# Shaping a nanobody against a Phycicoccus DNA ligase

The starting nanobody meets its target, an ATP-dependent DNA ligase from an unclassified Phycicoccus (possibly one domain), with all three CDR loops and some framework.

Target: MSVEQGSGRPVFVLHEHDKPQHHFDLRLEEDGVLRSWAVPRGLPTSPAKDRLAVPVDDHALDHATYEDETKSIADAGWWELEDRNDRRTVFVLHGRRGARRYALVSTEQGALLHLLKDQPHT

Starting nanobody: QVQLVESGGGLVQAGGSLRLSCAASGSISDDSAMGWYRQAPGKQRELVAAIFSGIPPKYADSVKGRFTISRDNAKNTVYLQMNSLKPGDTAVYYCNLRYFDSISSPEYWGQGTQVTVSS

Here is the predicted structure of the unmutated complex.
């Protein structure tokens, strides 16, 4: 495989797992790996209700297309960083059904995954 | 409202074991974390362990391999099994519950249970 050097849109994948319990994993390509969070209830669908996201180990980039009998791809595409500080990361997921803007807000136990009210136009 | 009641603290010699319990009133949602913090005199409260639904628990580096967090959903109770205790584990241990459905959701704390490890 030719190494892609510093170009292209970074990928994201939302994996859905059936076992041992139903949950999701959000994975964002950054710095040559897939930064990953377990998201037991998946991505938030309303700005009024956040979801738990727990950081887990990084994965190799080829995991972005991985599926098996108990793991499937629920959404995929590319993502972009909009803002980041010590506690909060704001980003946009460009998935199968369009673009959605989120924030991860860190706490010591895990993060709140928040769907922002202001969404990308067009 | 949720109430958290800790028990199981005490005095133990270094190398010994204790098991802390935290009973919670009411139902606990899948979008929450329960866990244990500790605070030694003159130090800030620090996370010791957190337990989630459907994913592996989280531990502070200082307790990995020695402490195990677990839960009994039928009793709404979380446990902290503390093995190979060291004098540096001496602290008040607090049970904690955090909901992740909103940044403004309340975080709940127990009143704490003292653990003292003699050298």
């Amino acid at each position: 495989m030719s190494v892609e050097q510093g170009s292209g849109r970074p990928v994201f994948v939302l994996h859905e797992h059936d076992k041992p319990q139903h949950h999701f994993d959000l994975r964002l390509e950054e710095d040559g790996v897939l930064r990953s969070w377990a998201v037991p209830r998946g991505l938030p669908t309303s700005p009024a209700k956040d979801r738990l996201a727990v950081p887990v180990d990084d994965h190799a980039l080829d995991h972005a297309t991985y599926e098996d009998e108990t793991k499937s791809i629920a959404d995929a595409g590319w993502w972009e960083l909009e803002d980041r500080n010590d506690r909060r990361t704001v980003f946009v997921l460009h998935g199968r059904r369009g673009a959605r803007r989120y924030a991860l807000v860190s706490t010591e136990q895990g993060a709140l995954l928040h769907l922002l009210k202001d969404q990308p136009h067009t | 409202q949720v109430q958290l009641v800790e028990s199981g603290g005490g005095l133990v010699q270094a190398g010994g074991s204790l098991r802390l319990s935290c009973a919670a009133s009411g139902s606990i949602s899948d979008d929450s974390a329960m866990g244990w913090y500790r605070q030694a005199p003159g130090k800030q409260r620090e996370l010791v362990a957190a337990i989630f639904s459907g994913i592996p628990p989280k531990y502070a580096d200082s307790v990995k391999g020695r402490f195990t967090i677990s839960r009994d959903n039928a009793k709404n109770t979380v446990y902290l099994q503390m093995n190979s205790l060291k004098p540096g584990d001496t602290a008040v241990y607090y049970c904690n519950l955090r909901y992740f459905d909103s940044i403004s959701s309340p975080e709940y704390w127990g009143q704490g249970t003292q653990v003292t490890v003699s050298s």

Numbering is sequential along each chain, not by an antibody scheme. CDR1 rests against target Arg41, CDR2 covers target Ala38 and Val54, and CDR3 lies across target Leu52 and Leu112. Framework, CDR2 and CDR3 converge on target Gln109.

All structures and binding changes here are computed, and none has been checked by experiment. Each variant mutates the baseline, the best nanobody so far.

## 1. Positions 96 and 103

Problem: What follows from serine in place of Asn96 and valine in place of Ile103, both in CDR3?

Solution: Predicted affinity falls sharply. Ser96 still hydrogen-bonds to target Gln109, and Val103 still touches target Leu112. However, binder Leu47, Ala50 and Lys58 lose contacts with the target's Glu108–Gln109 loop, suggesting that the shorter side chains shift the fit.

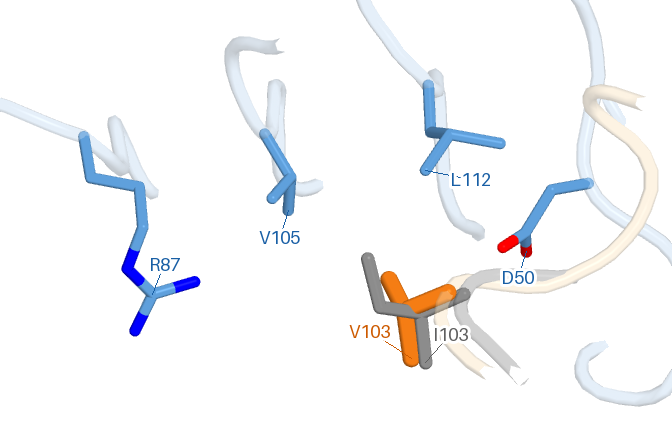
Valine in place of Ile103 near target Val105 and Leu112, with the old side chain gray, the new orange and target residues blue. In every panel, a dashed line is a polar contact in that particular model; the discussion ignores those that don't recur across predictions.

## 2. Positions 30 and 31

Problem: How does CDR1 take asparagine in place of Asp30 and glutamate in place of Asp31?

Solution: The pair is predicted to be tolerated, with little change, and the baseline stays. Position 30 surrenders its salt bridge to target Arg41, while Glu31 forms one and hydrogen-bonds to the target's Leu52 backbone. Loss and gain plausibly cancel.

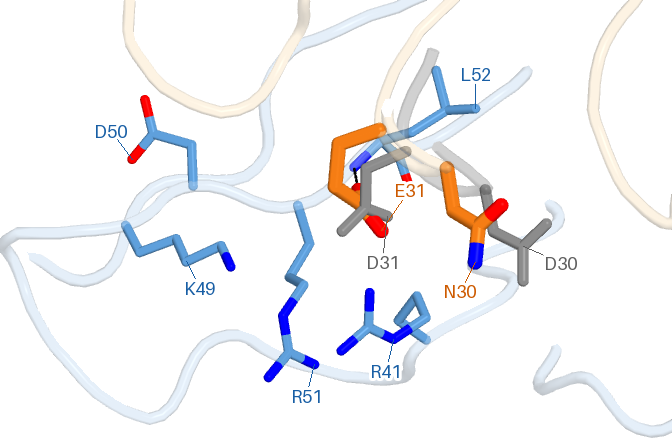
Asn30 and Glu31 with target Arg41, Arg51 and Leu52.

## 3. Position 98

Problem: What about alanine in place of Arg98 in CDR3?

Solution: This is predicted to be severely damaging, and no reliable complex emerges. Arginine lies against target Thr107 and Gln109, which a methyl group probably cannot reach.

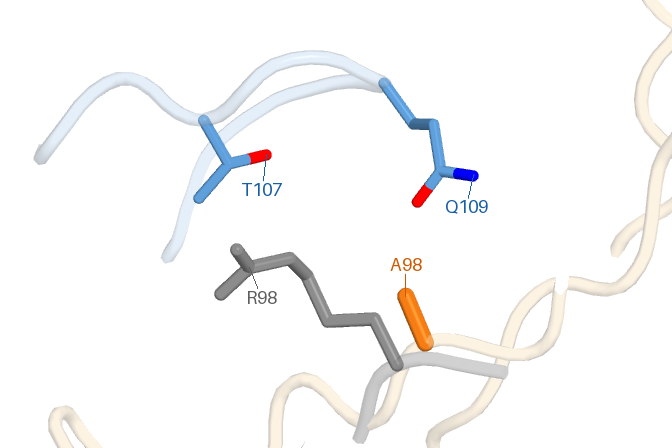
Alanine in place of Arg98, near target Thr107 and Gln109.

## 4. Positions 31 and 102

Problem: What comes of asparagine in place of Asp31 and, in CDR3, threonine in place of Ser102?

Solution: Predicted affinity rises, and both mutations enter the baseline. Asp31 rested against target Arg41; Asn31 hydrogen-bonds to the backbone of target Asp50 and Leu52. An amide both donates and accepts hydrogen bonds, which may suit exposed backbone. Thr102, like serine, only grazes the target, but its share is not isolated.

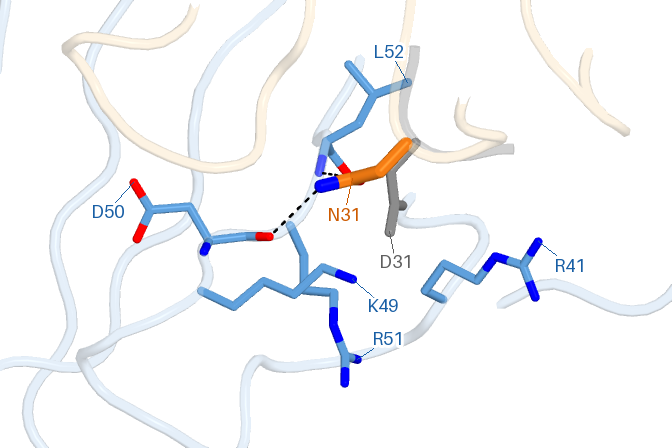
Asparagine in place of Asp31, beside target Arg41, Asp50 and Leu52.

## 5. Position 52

Problem: How does CDR2 respond to leucine in place of Phe52?

Solution: The predicted effect is strongly negative, leaving the pose uncertain. Phenylalanine presses against target Val54 and Gln109. Leucine is also hydrophobic, so the ring's size and flatness probably matter.

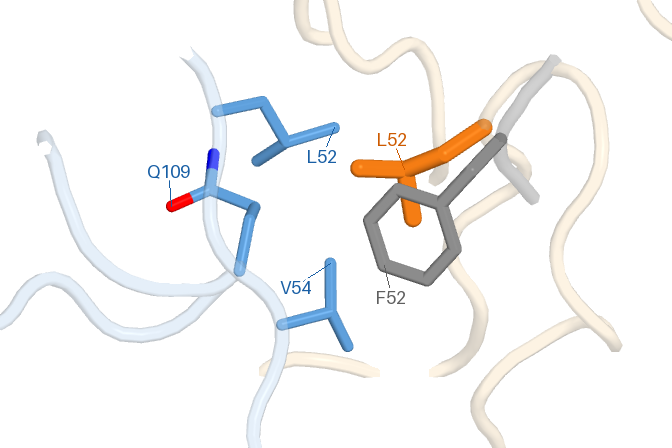
Leucine in place of Phe52, near target Val54 and Gln109.

## 6. Position 52

Problem: How does CDR2 respond to tyrosine in place of Phe52?

Solution: This variant outperforms in silico and becomes the baseline. The ring stays against target Val54, and the added hydroxyl allows a hydrogen bond to the target's Gln109 backbone. That apparently outweighs losing binder Lys58's bond to target Glu108.

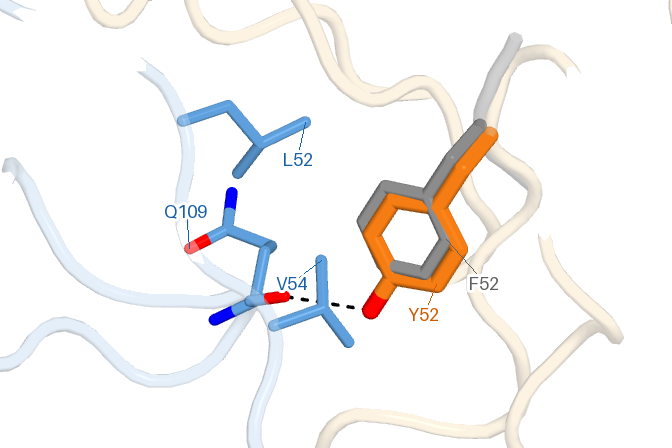
Tyrosine in place of Phe52, near target Val54 and Gln109.

## 7. Positions 98 and 100

Problem: What happens in CDR3 with tryptophan in place of Arg98 and leucine in place of Phe100?

Solution: Predicted affinity drops steeply, with no dependable pose. Arg98 met target Thr107 and Gln109, while Phe100 spanned target Leu52 and Gln109 through Leu112. Lost charge, added bulk or the missing phenyl ring could each be responsible.

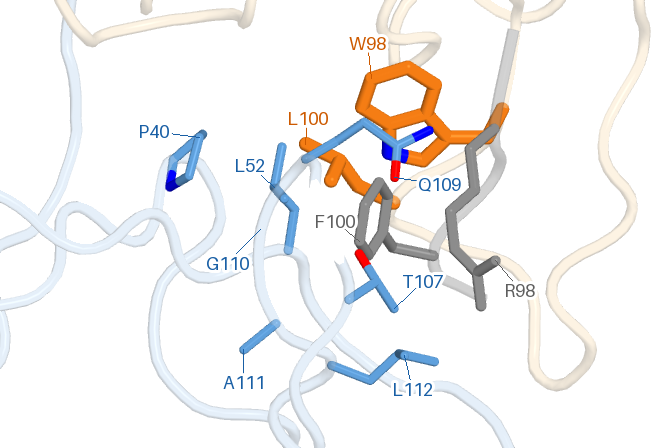
Trp98 and Leu100 overlaid on the baseline pose, near target Leu52, Thr107 and Leu112.

## 8. Positions 32 and 53

Problem: Consider asparagine in place of Ser32 in CDR1 and alanine in place of Ser53 in CDR2: which way does it go?

Solution: The variant underperforms in silico. Position 32 only brushes target Leu52 either way. Alanine lacks the hydroxyl that bonded Ser53 to target Gln21, a plausible cause, though binder Asn31 and Phe100 also shed contacts.

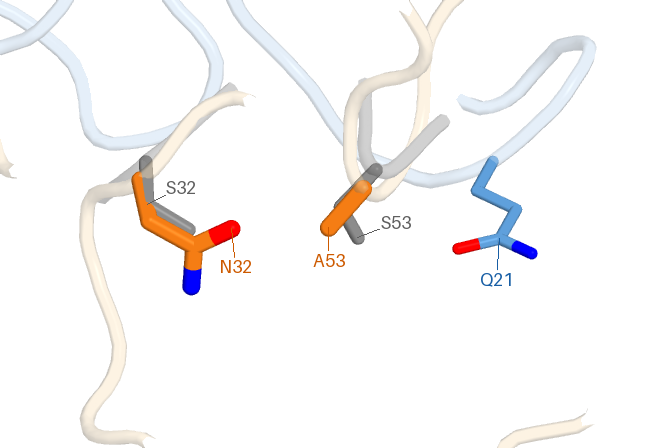
Asn32 and Ala53 with target Gln21.

## 9. Positions 52 and 55

Problem: What do tryptophan in place of Tyr52 and glycine in place of Ile55 do to CDR2?

Solution: Together they are predicted to be highly damaging. Trp52 covers target Ala38, Pro40, Leu52 and Val54 but loses the bond to target Gln109. Gly55 abandons isoleucine's grip on target Ala38, Pro40 and Val54. The larger ring apparently cannot replace both partners.

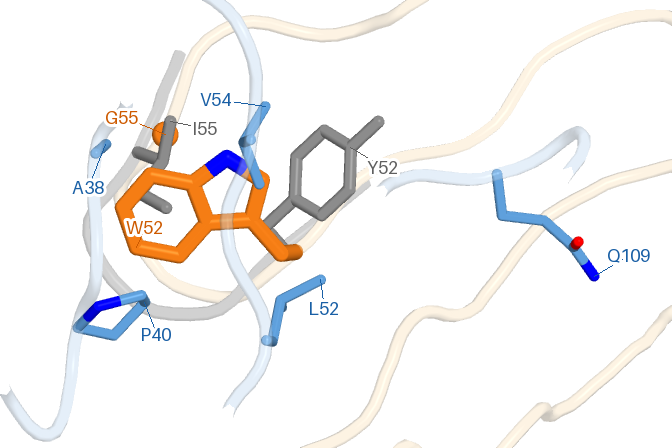
Trp52 and Gly55 with target Ala38, Pro40, Val54 and Gln109.

## 10. Positions 31 and 52

Problem: What results from aspartate in place of Asn31 and glutamate in place of Tyr52?

Solution: The predicted effect is heavily negative, and the pose is unresolved. Aspartate undoes the amide that bonded to the target backbone. Glutamate swaps the ring on target Val54 for a charge that is probably costly to bury.

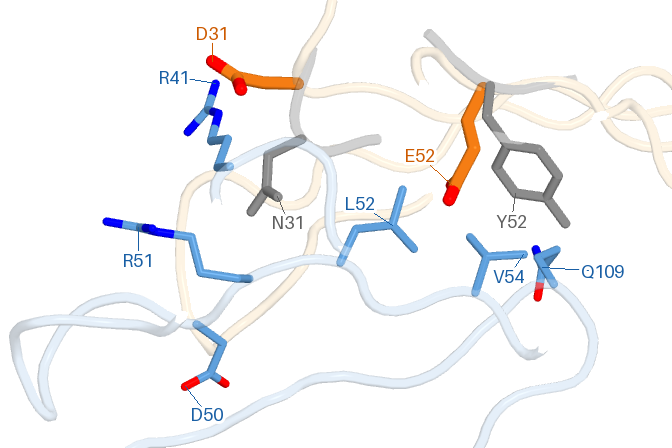
Asp31 and Glu52 overlaid on the baseline pose, near target Asp50, Val54 and Gln109.

## 11. Positions 100 and 103

Problem: How does CDR3 fare with tyrosine in place of both Phe100 and Ile103?

Solution: The pair is predicted to be advantageous and joins the baseline. Tyr100 retains packing on target Leu52, Ala111 and Leu112, adding hydrogen bonds to target Thr107 and the Arg51 backbone. Where isoleucine had become marginal, Tyr103 lies against target Val105, Leu112 and His114, its backbone bonding to target Asp50. Both rings seem suited to these partly hydrophobic strands, and neither earns sole credit.

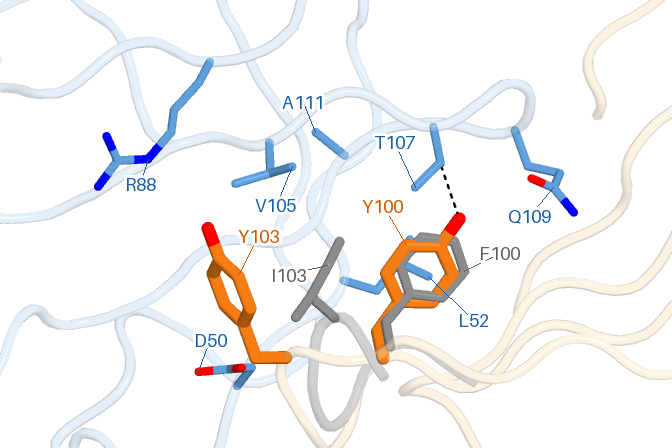
Tyr100 and Tyr103 with target Asp50, Leu52, Val105 and Thr107.

## 12. Position 52

Problem: What is the effect of isoleucine in place of Tyr52?

Solution: The variant underperforms badly in silico and yields no trustworthy pose. Isoleucine offers neither a ring for target Val54 nor a hydroxyl for target Gln109. As with leucine, hydrophobicity alone seems insufficient.

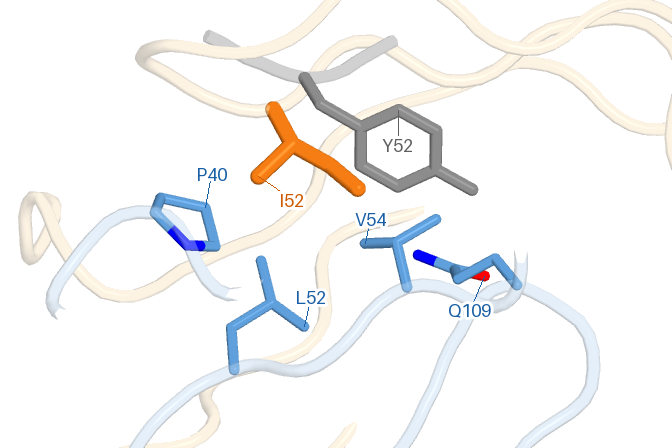
Isoleucine in place of Tyr52, near target Val54 and Gln109.

## 13. Positions 31 and 52

Problem: Where do serine in place of Asn31 and phenylalanine in place of Tyr52 lead?

Solution: Predicted affinity falls a long way. Ser31 loses both bonds to the target backbone and scarcely reaches target Arg41. Phe52 still covers target Val54 but cannot hydrogen-bond to target Gln109. Both losses likely contribute.

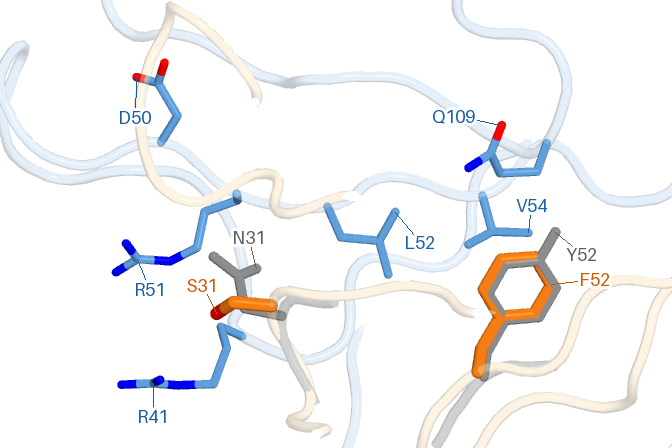
Ser31 and Phe52 with target Arg41, Asp50, Val54 and Gln109.

## 14. Position 102

Problem: What about methionine in place of Thr102?

Solution: The predicted effect is strongly negative. Both residues only skim the target, so direct contacts do not explain it. Binder Tyr37 and Ser53 lose hydrogen bonds and Tyr103 leaves target Val105, while binder Asp101 gains a salt bridge to target Arg41. Methionine may reshape CDR3 and shift the pose.

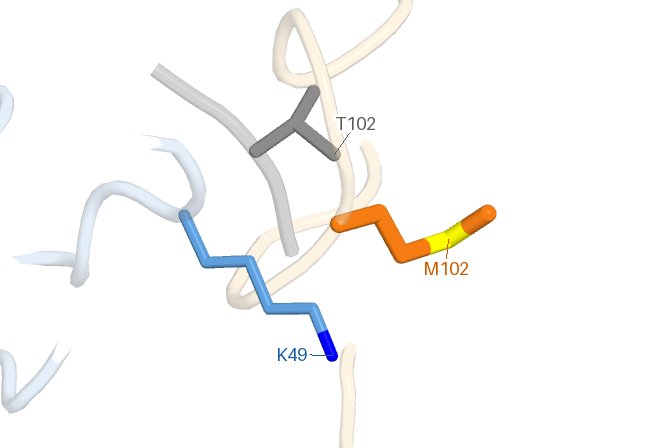
Methionine in place of Thr102 near target Lys49, with the baseline overlaid on the variant's pose.

## 15. Positions 32 and 52

Problem: What follows from glycine in place of Ser32 and lysine in place of Tyr52?

Solution: This is predicted to be very damaging, with no convincing complex. Ser32 hardly met the target, though glycine may loosen CDR1. Lysine substitutes a flexible, charged chain for the ring on target Val54, the likelier problem.

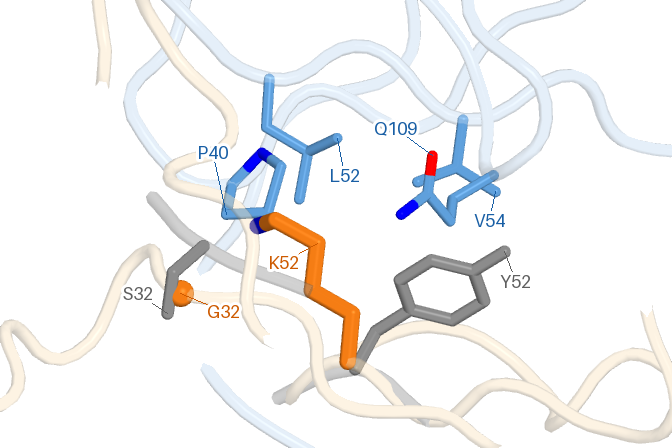
Gly32 and Lys52 overlaid on the baseline pose, near target Val54 and Gln109.

## 16. Positions 53 and 98

Problem: How do asparagine in place of Ser53 and lysine in place of Arg98 compare with the baseline?

Solution: They underperform in silico. Asn53 loses the hydrogen bond to target Gln21. Lys98 keeps target Thr107 but loses arginine's packing and hydrogen bond at target Gln109, and binder Tyr100 and Tyr103 lose backbone bonds. Preserving polarity and charge seems insufficient without the same geometry.

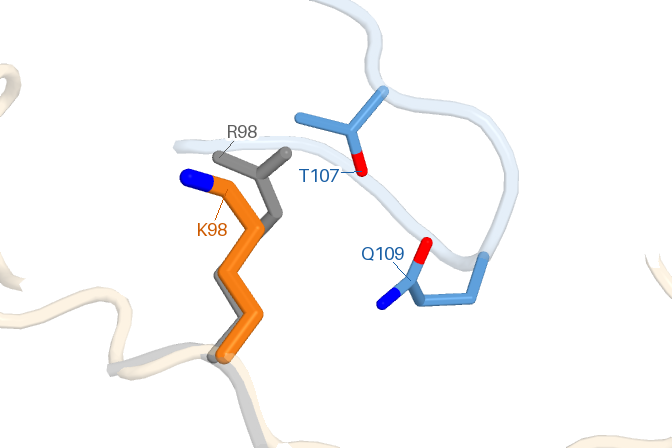
Lysine in place of Arg98, near target Thr107 and Gln109.

## 17. Position 98

Problem: What comes of leucine in place of Arg98?

Solution: Predicted affinity plunges, and the placement is uncertain. Leucine cannot reproduce arginine's hydrogen bond to target Gln109 and probably lacks the reach for this polar loop.

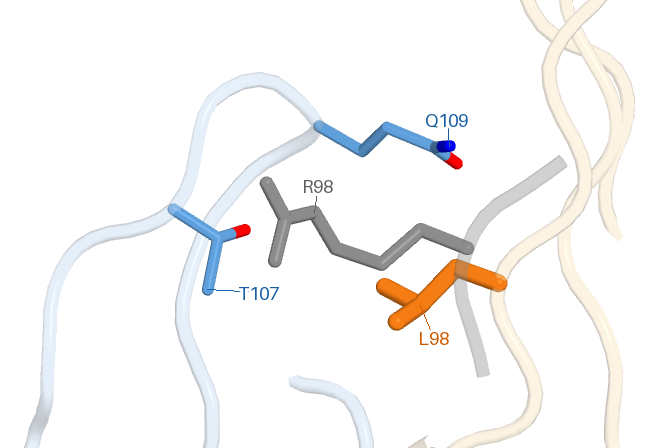
Leucine in place of Arg98, near target Thr107 and Gln109.

## What the target wants

The best design is variant 11, carrying Asn31, Tyr52, Tyr100, Thr102 and Tyr103. It far outperforms the start in silico, with a confidently modelled interface.

Final nanobody: QVQLVESGGGLVQAGGSLRLSCAASGSISDNSAMGWYRQAPGKQRELVAAIYSGIPPKYADSVKGRFTISRDNAKNTVYLQMNSLKPGDTAVYYCNLRYYDTYSSPEYWGQGTQVTVSS

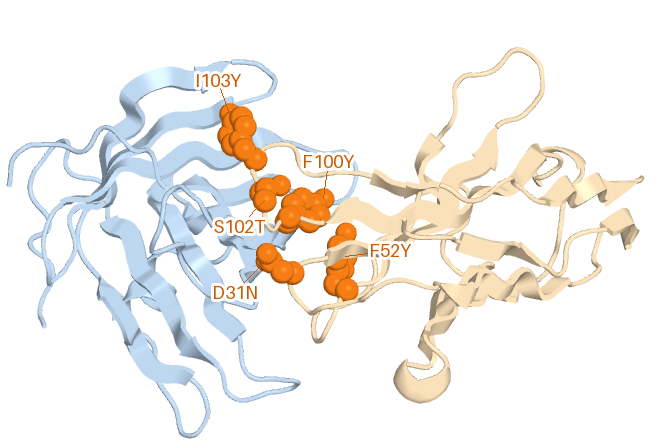
The final complex, with the target pale blue, the binder pale orange and side chains that differ from the start as orange spheres.

The predictions favor aromatic rings that pack and, where possible, hydrogen-bond: binder Tyr52 between target Val54 and Gln109, and the Tyr100–Tyr103 pair across target Leu52, Val105 and Leu112. They favor binder Arg98 at target Thr107 and Gln109. Evidence from paired mutations also supports binder Asn31 against the target backbone, Ser53 at target Gln21, hydrophobic Ile55 on target Ala38 and Val54, Asn96 at target Gln109, and an acid near target Arg41.

They disfavor nonaromatic residues at binder position 52, short nonpolar ones at 98, and methionine at 102, even though that position hardly meets the target.